Designing a minibinder for a response regulator transcription factor

The target, a response regulator transcription factor from Eubacteriales or possibly one domain of it, has this sequence: MKAHIGIHARLGQREQGSRQEECLAFGDLKIYPKAYRVFLKDKEIALANREFELLLFLASNPNIVFSKETLFERIWGMDALGDSATVMAHVNRIREKLKDPSDDREYIQTVWGAGYRFCAE

The starting design is a 70-residue minibinder: SDDDDEEDTRSLINLLESYRGPEEFKPEEYQRELRRIIRLAKNGEGSVAELYERLDRLDDRVMRAAAARQ

Predicted starting complex, target first:
Amino acid sequence: MKAHIGIHARLGQREQGSRQEECLAFGDLKIYPKAYRVFLKDKEIALANREFELLLFLASNPNIVFSKETLFERIWGMDALGDSATVMAHVNRIREKLKDPSDDREYIQTVWGAGYRFCAE
Amino acid sequence: SDDDDEEDTRSLINLLESYRGPEEFKPEEYQRELRRIIRLAKNGEGSVAELYERLDRLDDRVMRAAAARQ
């Protein structure tokens, strides 16, 4: 019995990190990095590509604060035209798409004076 | 514009109406600018990108005010 579980535990990073089915899970939120898909309570949430990439970056670095400028450079690139207002717009769209009337959990938090943070808890 | 532009406007209005700041945020000064941006968004005046830039400048003022509180 435990050999089956032990195989998955030793391969847990592989099962969570498989090329086809790697998943980041935070309660009811599941993010599939390679598929560019996000589910909340098993319902797929439609995100634009840059919205997905921003969410994935924050969720991959949970509880770390990133300034709007840093996020812009990381997601749009150091040579892209645009600014931190683009980041604010994308965070807002993600927050709205992740709203659940039965659950007031905030996945992306504003840290006043510093930027944004993904709250893993 | 298309359905995406209307969704973007609605999202901006929702953000603006829920925008708060830290407790040291000065409601009168910043609330006037917020109300002005909200009015422009609801009237379809200015592009969504321009209104986000105004909100971003207001947010920077709030961030600087929060940082100066030490």
């Amino acid at each position: 019995m435990k050999a089956h579980i032990g195989i998955h535990a030793r391969l847990g990073q592989r099962e969570q990190g498989s090329r086809q089915e790697e998943c980041l899970a935070f309660g009811d939120l599941k993010i599939y990095p390679k598929a560019y898909r996000v589910f909340l309570k098993d319902k797929e949430i439609a995100l634009a590509n840059r919205e997905f990439e921003l969410l994935l970056f924050l969720a991959s670095n949970p509880n770390i604060v990133f300034s709007k400028e840093t996020l812009f450079e990381r997601i749009w690139g150091m040579d892209a035209l645009g600014d931190s207002a683009t980041v604010m717009a994308h965070v807002n769209r993600i927050r709205e798409k992740l709203k659940d009337p039965s659950d007031d959990r905030e996945y992306i938090q504003t840290v006043w004076g510093a930027g944004y943070r993904f709250c893993a808890e | 514009s298309d359905d995406d532009d209307e969704e973007d406007t609605r999202s901006l209005i929702n953000l603006l109406e829920s925008y708060r700041g830290p407790e040291e945020f000065k409601p009168e000064e910043y609330q006037r600018e917020l109300r002005r941006i909200i009015r422009l968004a609801k009237n379809g005046e200015g592009s969504v990108a321009e209104l986000y830039e105004r909100l971003d400048r207001l947010d920077d003022r709030v961030m600087r005010a929060a940082a100066a509180r030490q």

The site on the target comprises helix residues K68, S84, A85, T86, M88, A89, N92, R93 and E96, and loop residues K99, W112 and G113. Every structure here is generated by a model, and every effect on binding is predicted from those structures rather than measured. All edits are in the binder. Each mutant is built on and compared with the reference, meaning the best design so far.

What does Y52F/L55A, a pair of edits in helix 3, do to the starting design?

Result: The pair is expected to reduce affinity and is dropped. It removes a hydroxyl and shortens a hydrophobic side chain, but neither design docks reliably, so contacts cannot explain the loss.

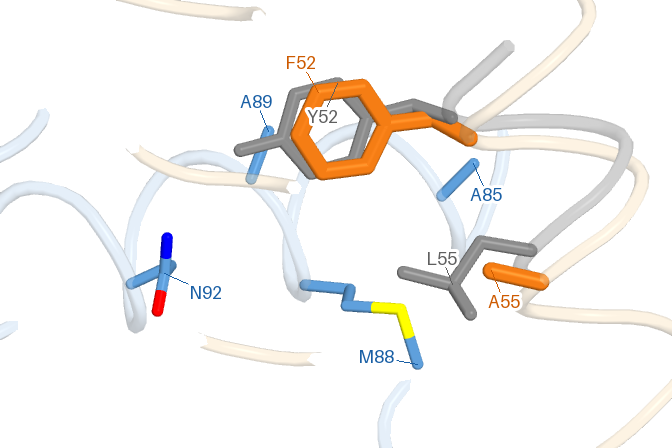
Y52F/L55A with target A85, M88, A89 and N92; old side chains are gray, new ones orange and target residues blue. These views use one predicted model apiece and draw its polar contacts as dashes; the discussion ignores those that don't recur across predictions.

How does P22E fare, exchanging a loop proline for an acid?

Result: Affinity is expected to stay about the same, and the reference stands. The binder's placement remains uncertain.

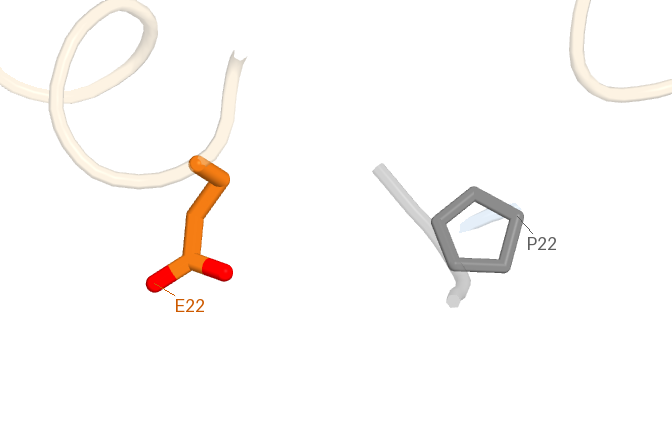
P22E, with the old binder overlaid on the new pose and no target residue near enough to draw.

What happens with L55H in helix 3?

Result: This mutant is expected to reduce affinity. Histidine is more polar than leucine and may suit the position less well, though there is no dependable pose to check. L55 stays.

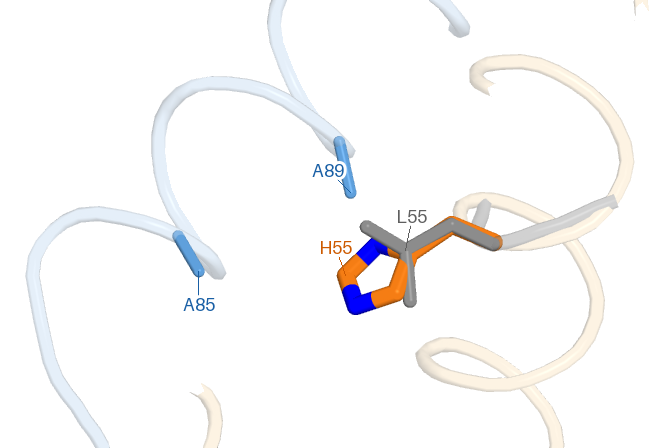
L55H with target A85 and A89, the old binder overlaid on the new pose.

What about S11D/L55I, which edits helices 1 and 3?

Result: Reduced affinity is expected, and the docking is still unresolved. Every mutant so far that replaces L55 does worse, hinting that leucine fits best, although the added acid could be responsible here.

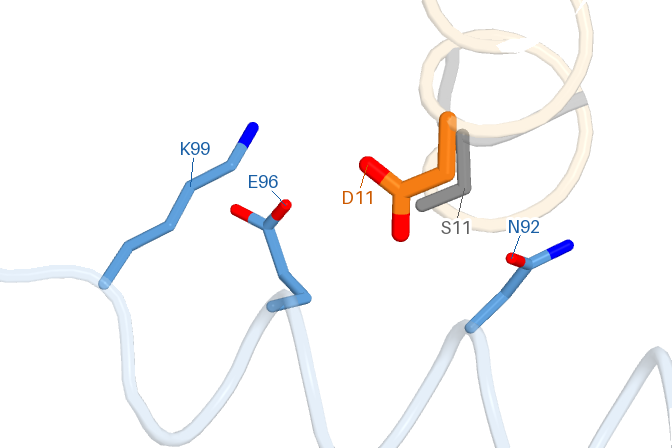
S11D with target N92, E96 and K99, the old binder overlaid on the new pose.

How does the helix 1 pair S11E/Y19L compare?

Result: It is expected to reduce affinity, so the starting design remains the reference. With no trustworthy pose, the effects of adding a charge and losing an aromatic ring cannot be separated.

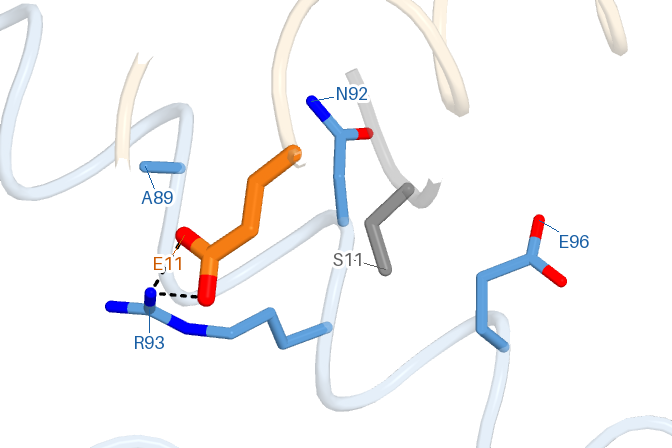
S11E with target A89, N92, R93 and E96.

What follows from K26A, which trims a loop lysine?

Result: The edit is expected to enhance affinity, and the mutant becomes the reference. The binder now takes up a defined position, yet A26 has no lasting contact with the target. The benefit is presumably indirect, perhaps through loop shape or the removal of a positive charge.

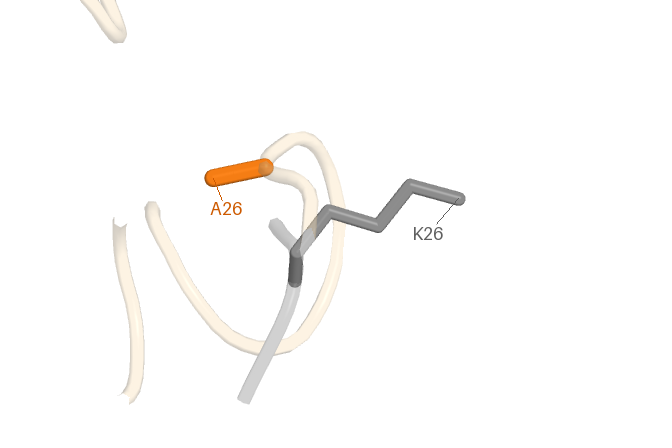
K26A, with no target residue near enough to draw.

What is the effect of Y19V in helix 1?

Result: Valine is expected to reduce affinity and is not kept. In the reference, Y19 rests against target W112; in the mutant, the pose becomes uncertain again. A short, branched side chain may fill this space poorly, and valine is also less suited to helices.

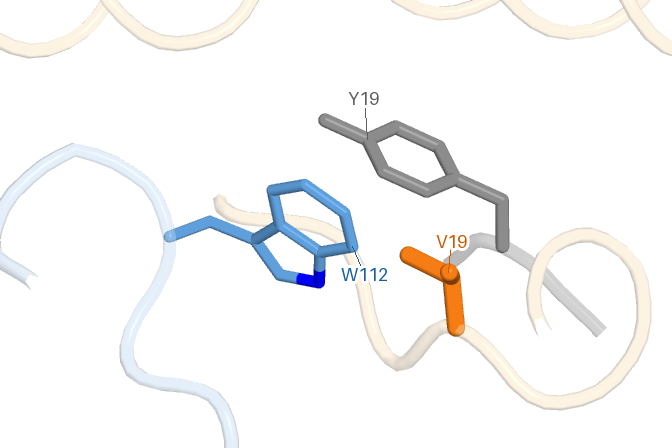
Y19V with target W112.

How does A49M/E53A in helix 3 turn out?

Result: Together these edits are expected to enhance affinity, and both are carried forward. A49 had no persistent target contact, whereas M49 reaches target A85 and A89, small residues that leave room for a flexible hydrophobic chain. E53 sat near the like-charged target D83, while A53 only grazes target A85. Added packing and relief of repulsion are both plausible, and neither edit can claim the credit alone.

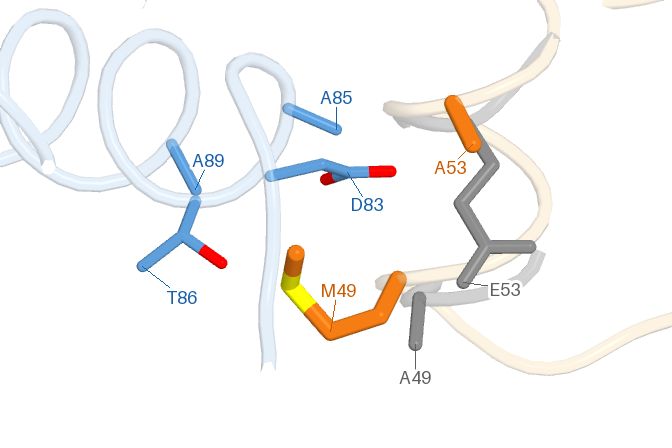
A49M/E53A with target D83, A85, T86 and A89.

What does Y19F do, keeping the ring but removing its hydroxyl?

Result: It is expected to reduce affinity sharply, so Y19 stays. Both rings lie against target W112, and that shared contact does not explain the difference.

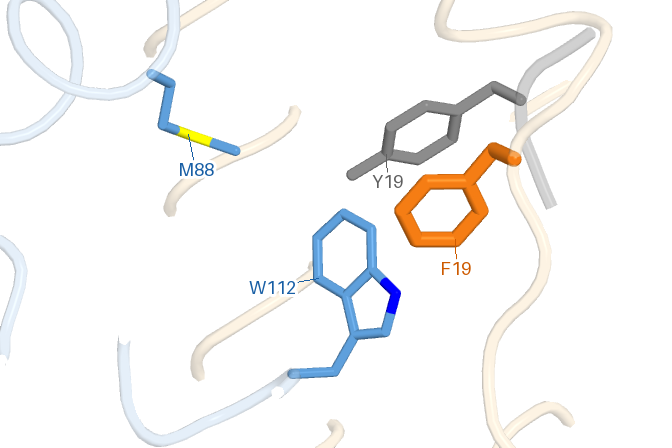
Y19F with target M88 and W112.

What comes of M49F, an aromatic substitution in helix 3?

Result: A large reduction in affinity is expected, and methionine is retained. M49 covers target A85 and A89, but F49 only brushes A89. A rigid ring probably cannot follow this surface as a flexible chain does.

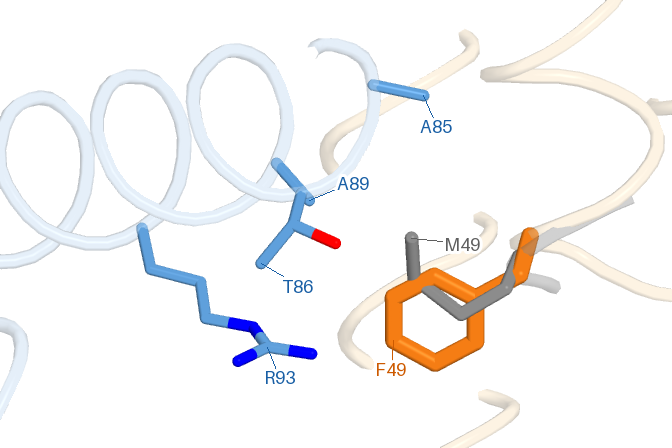
M49F with target A85, T86, A89 and R93.

How does the binder respond to N14R in helix 1?

Result: This mutant is expected to enhance affinity and takes over as the reference. N14 hardly reaches target E96, while the longer, positive R14 forms a salt bridge with it. That pairing appears to outweigh the loss of a backbone hydrogen bond between binder S11 and target N92.

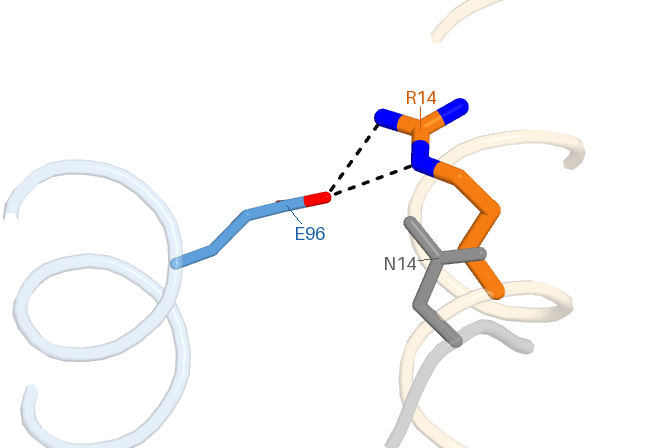
N14R with target E96.

What does Y19F do with R14 in place?

Result: Again it is expected to reduce affinity greatly and is set aside. Y19 lightly touches target M88, N92 and W112, whereas F19 settles against W112 and binder M63 loses its contact there. Binder S11 trades its hydrogen bond to target E96 for packing and regains the backbone bond to target N92, while binder R14 nears the positive target K99. The cost may come from this wider rearrangement.

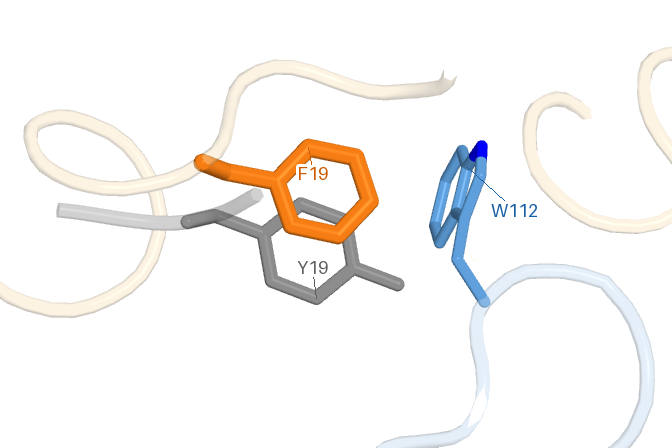
Y19F with target W112, the old binder overlaid on the new pose.

What happens when D56E/D60T changes two acids in helix 3?

Result: The pair is expected to reduce affinity substantially, so both aspartates stay. Each forms a salt bridge with target K68, and D56 also hydrogen-bonds to target S84. E56 still lies against target K68, S84, A85 and M88, but loses those polar bonds and approaches the negative target E69. T60 makes no consistent contact. A new bridge from binder D59 to target K68 apparently cannot compensate, though the blame cannot be divided between the edits.

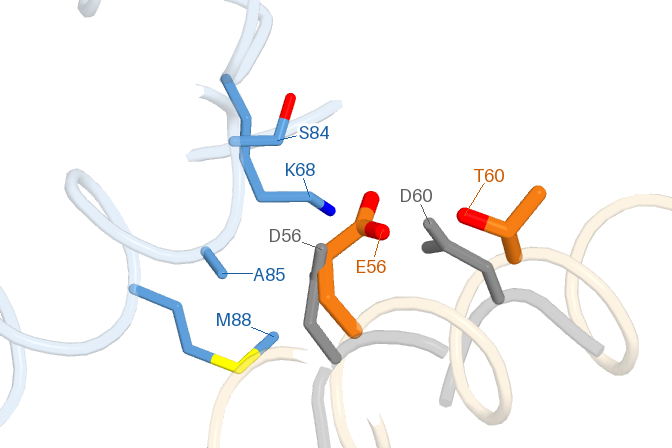
D56E/D60T with target K68, S84, A85 and M88.

How does P22K fare, putting a positive charge in the loop?

Result: Enhanced affinity is expected, making this mutant the reference. P22 leans on target W112, yet K22 has no regular target contact, and binder D59 also stops packing against W112. Binder S11 recovers its backbone bond to target N92 and swaps its hydrogen bond to target E96 for packing, while binder R14 nears target K99. These mixed changes do not explain the gain. P22E was neutral in an earlier background, so simply removing proline may not be enough.

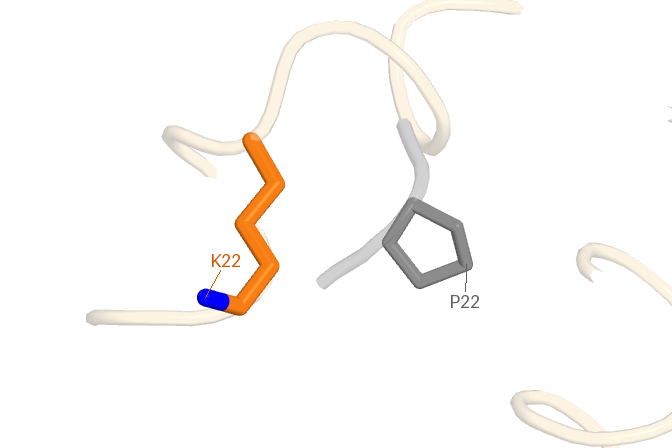
P22K, with the old binder overlaid on the new pose and no target residue near enough to draw.

What does the bulkier side chain of L12F do in helix 1?

Result: It is expected to reduce affinity markedly and is discarded. Either residue only skims target N92, but binder E24, V62 and A66 all lose contact with target W112, while binder K22 gains it. The ring may disturb how the binder's helices fit together, shifting the surface they present.

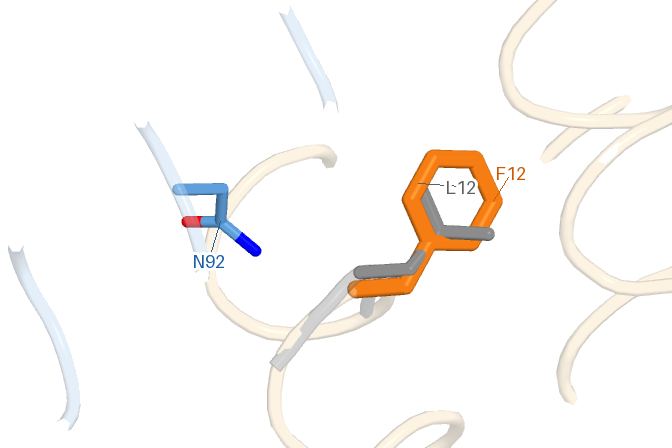
L12F with target N92.

What about D8E, which lengthens an acid in helix 1 by one carbon?

Result: Affinity is expected to fall steeply, so D8 stays. Both acids form a salt bridge with target R93. However, binder D56 loses its packing against target M88 and binder D60 approaches the like-charged target E69, even as binder Y19 and K22 come to rest on target W112. The longer chain may preserve its bridge by displacing the binder.

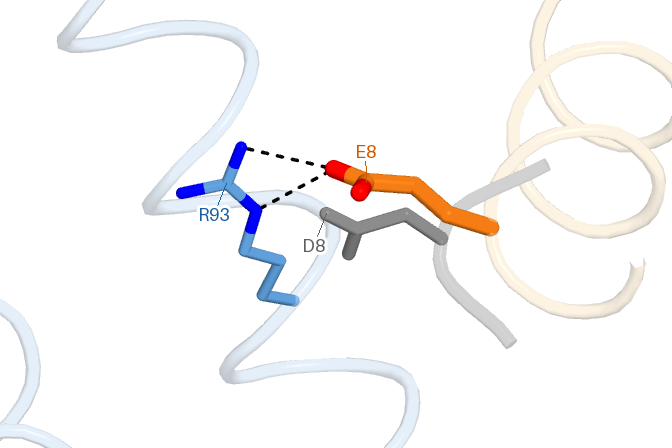
D8E with target R93.

What does Y19F do now that the reference carries K22?

Result: Affinity is expected to be essentially unchanged, and the reference keeps Y19. Either ring makes only glancing contact with target M88. Given the earlier losses, the cost of this edit seems to depend on the surrounding design, rather than on an indispensable hydroxyl.

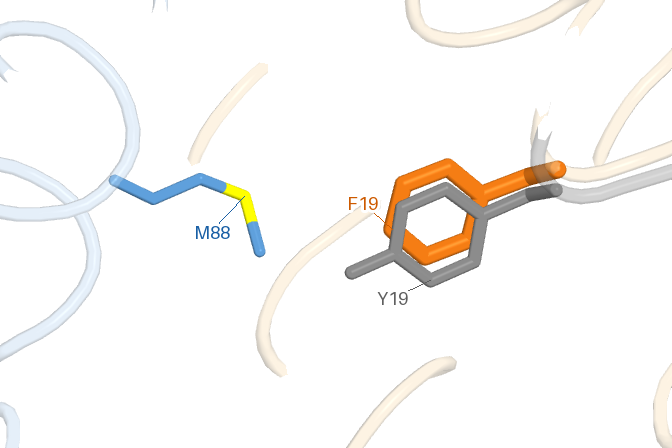
Y19F with target M88.

The best design overall carries N14R/P22K/K26A/A49M/E53A. It has a confidently modelled interface and is expected to have much higher affinity than the start. Its sequence is: SDDDDEEDTRSLIRLLESYRGKEEFAPEEYQRELRRIIRLAKNGEGSVMELYARLDRLDDRVMRAAAARQ

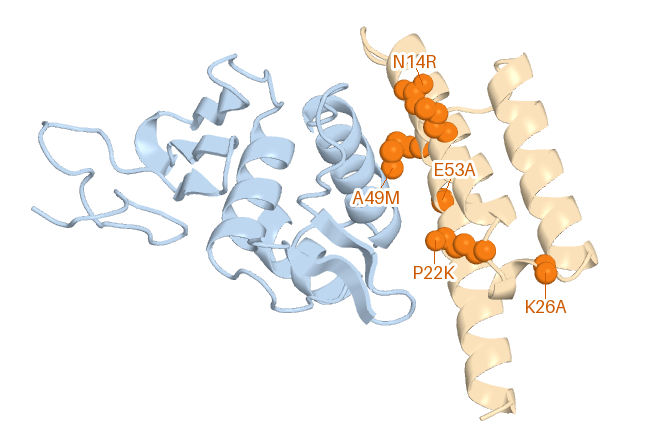
The final complex, with the target pale blue, the binder pale orange and side chains that differ from the start as orange spheres.

For this target, the predictions favor a hydrophobic center bordered by well-placed charges. Binder L15, Y52 and L55 cover target M88, with Y52 also hydrogen-bonding to target N92, and a flexible methionine at binder position 49 suits target A89. Target W112 is surrounded by binder E24, F25, V62, M63 and A66 and hydrogen-bonds to binder D59. Short acids at binder positions 56, 59 and 60 pair with target K68, and D56 also bonds to target S84 and the backbone of A85. Along helix 1, binder D8 pairs with target R93, binder S11 makes a backbone hydrogen bond with target N92, and binder R14 pairs with target E96.

The predictions also favor lysine at binder position 22 and alanine at 26, apparently for indirect reasons, and tyrosine is the safest residue tried at 19. They argue against phenylalanine at 12 or 49, replacing L55, lengthening D8 and making D56E/D60T together, and they suggest keeping the binder's acids away from target E69 and D83.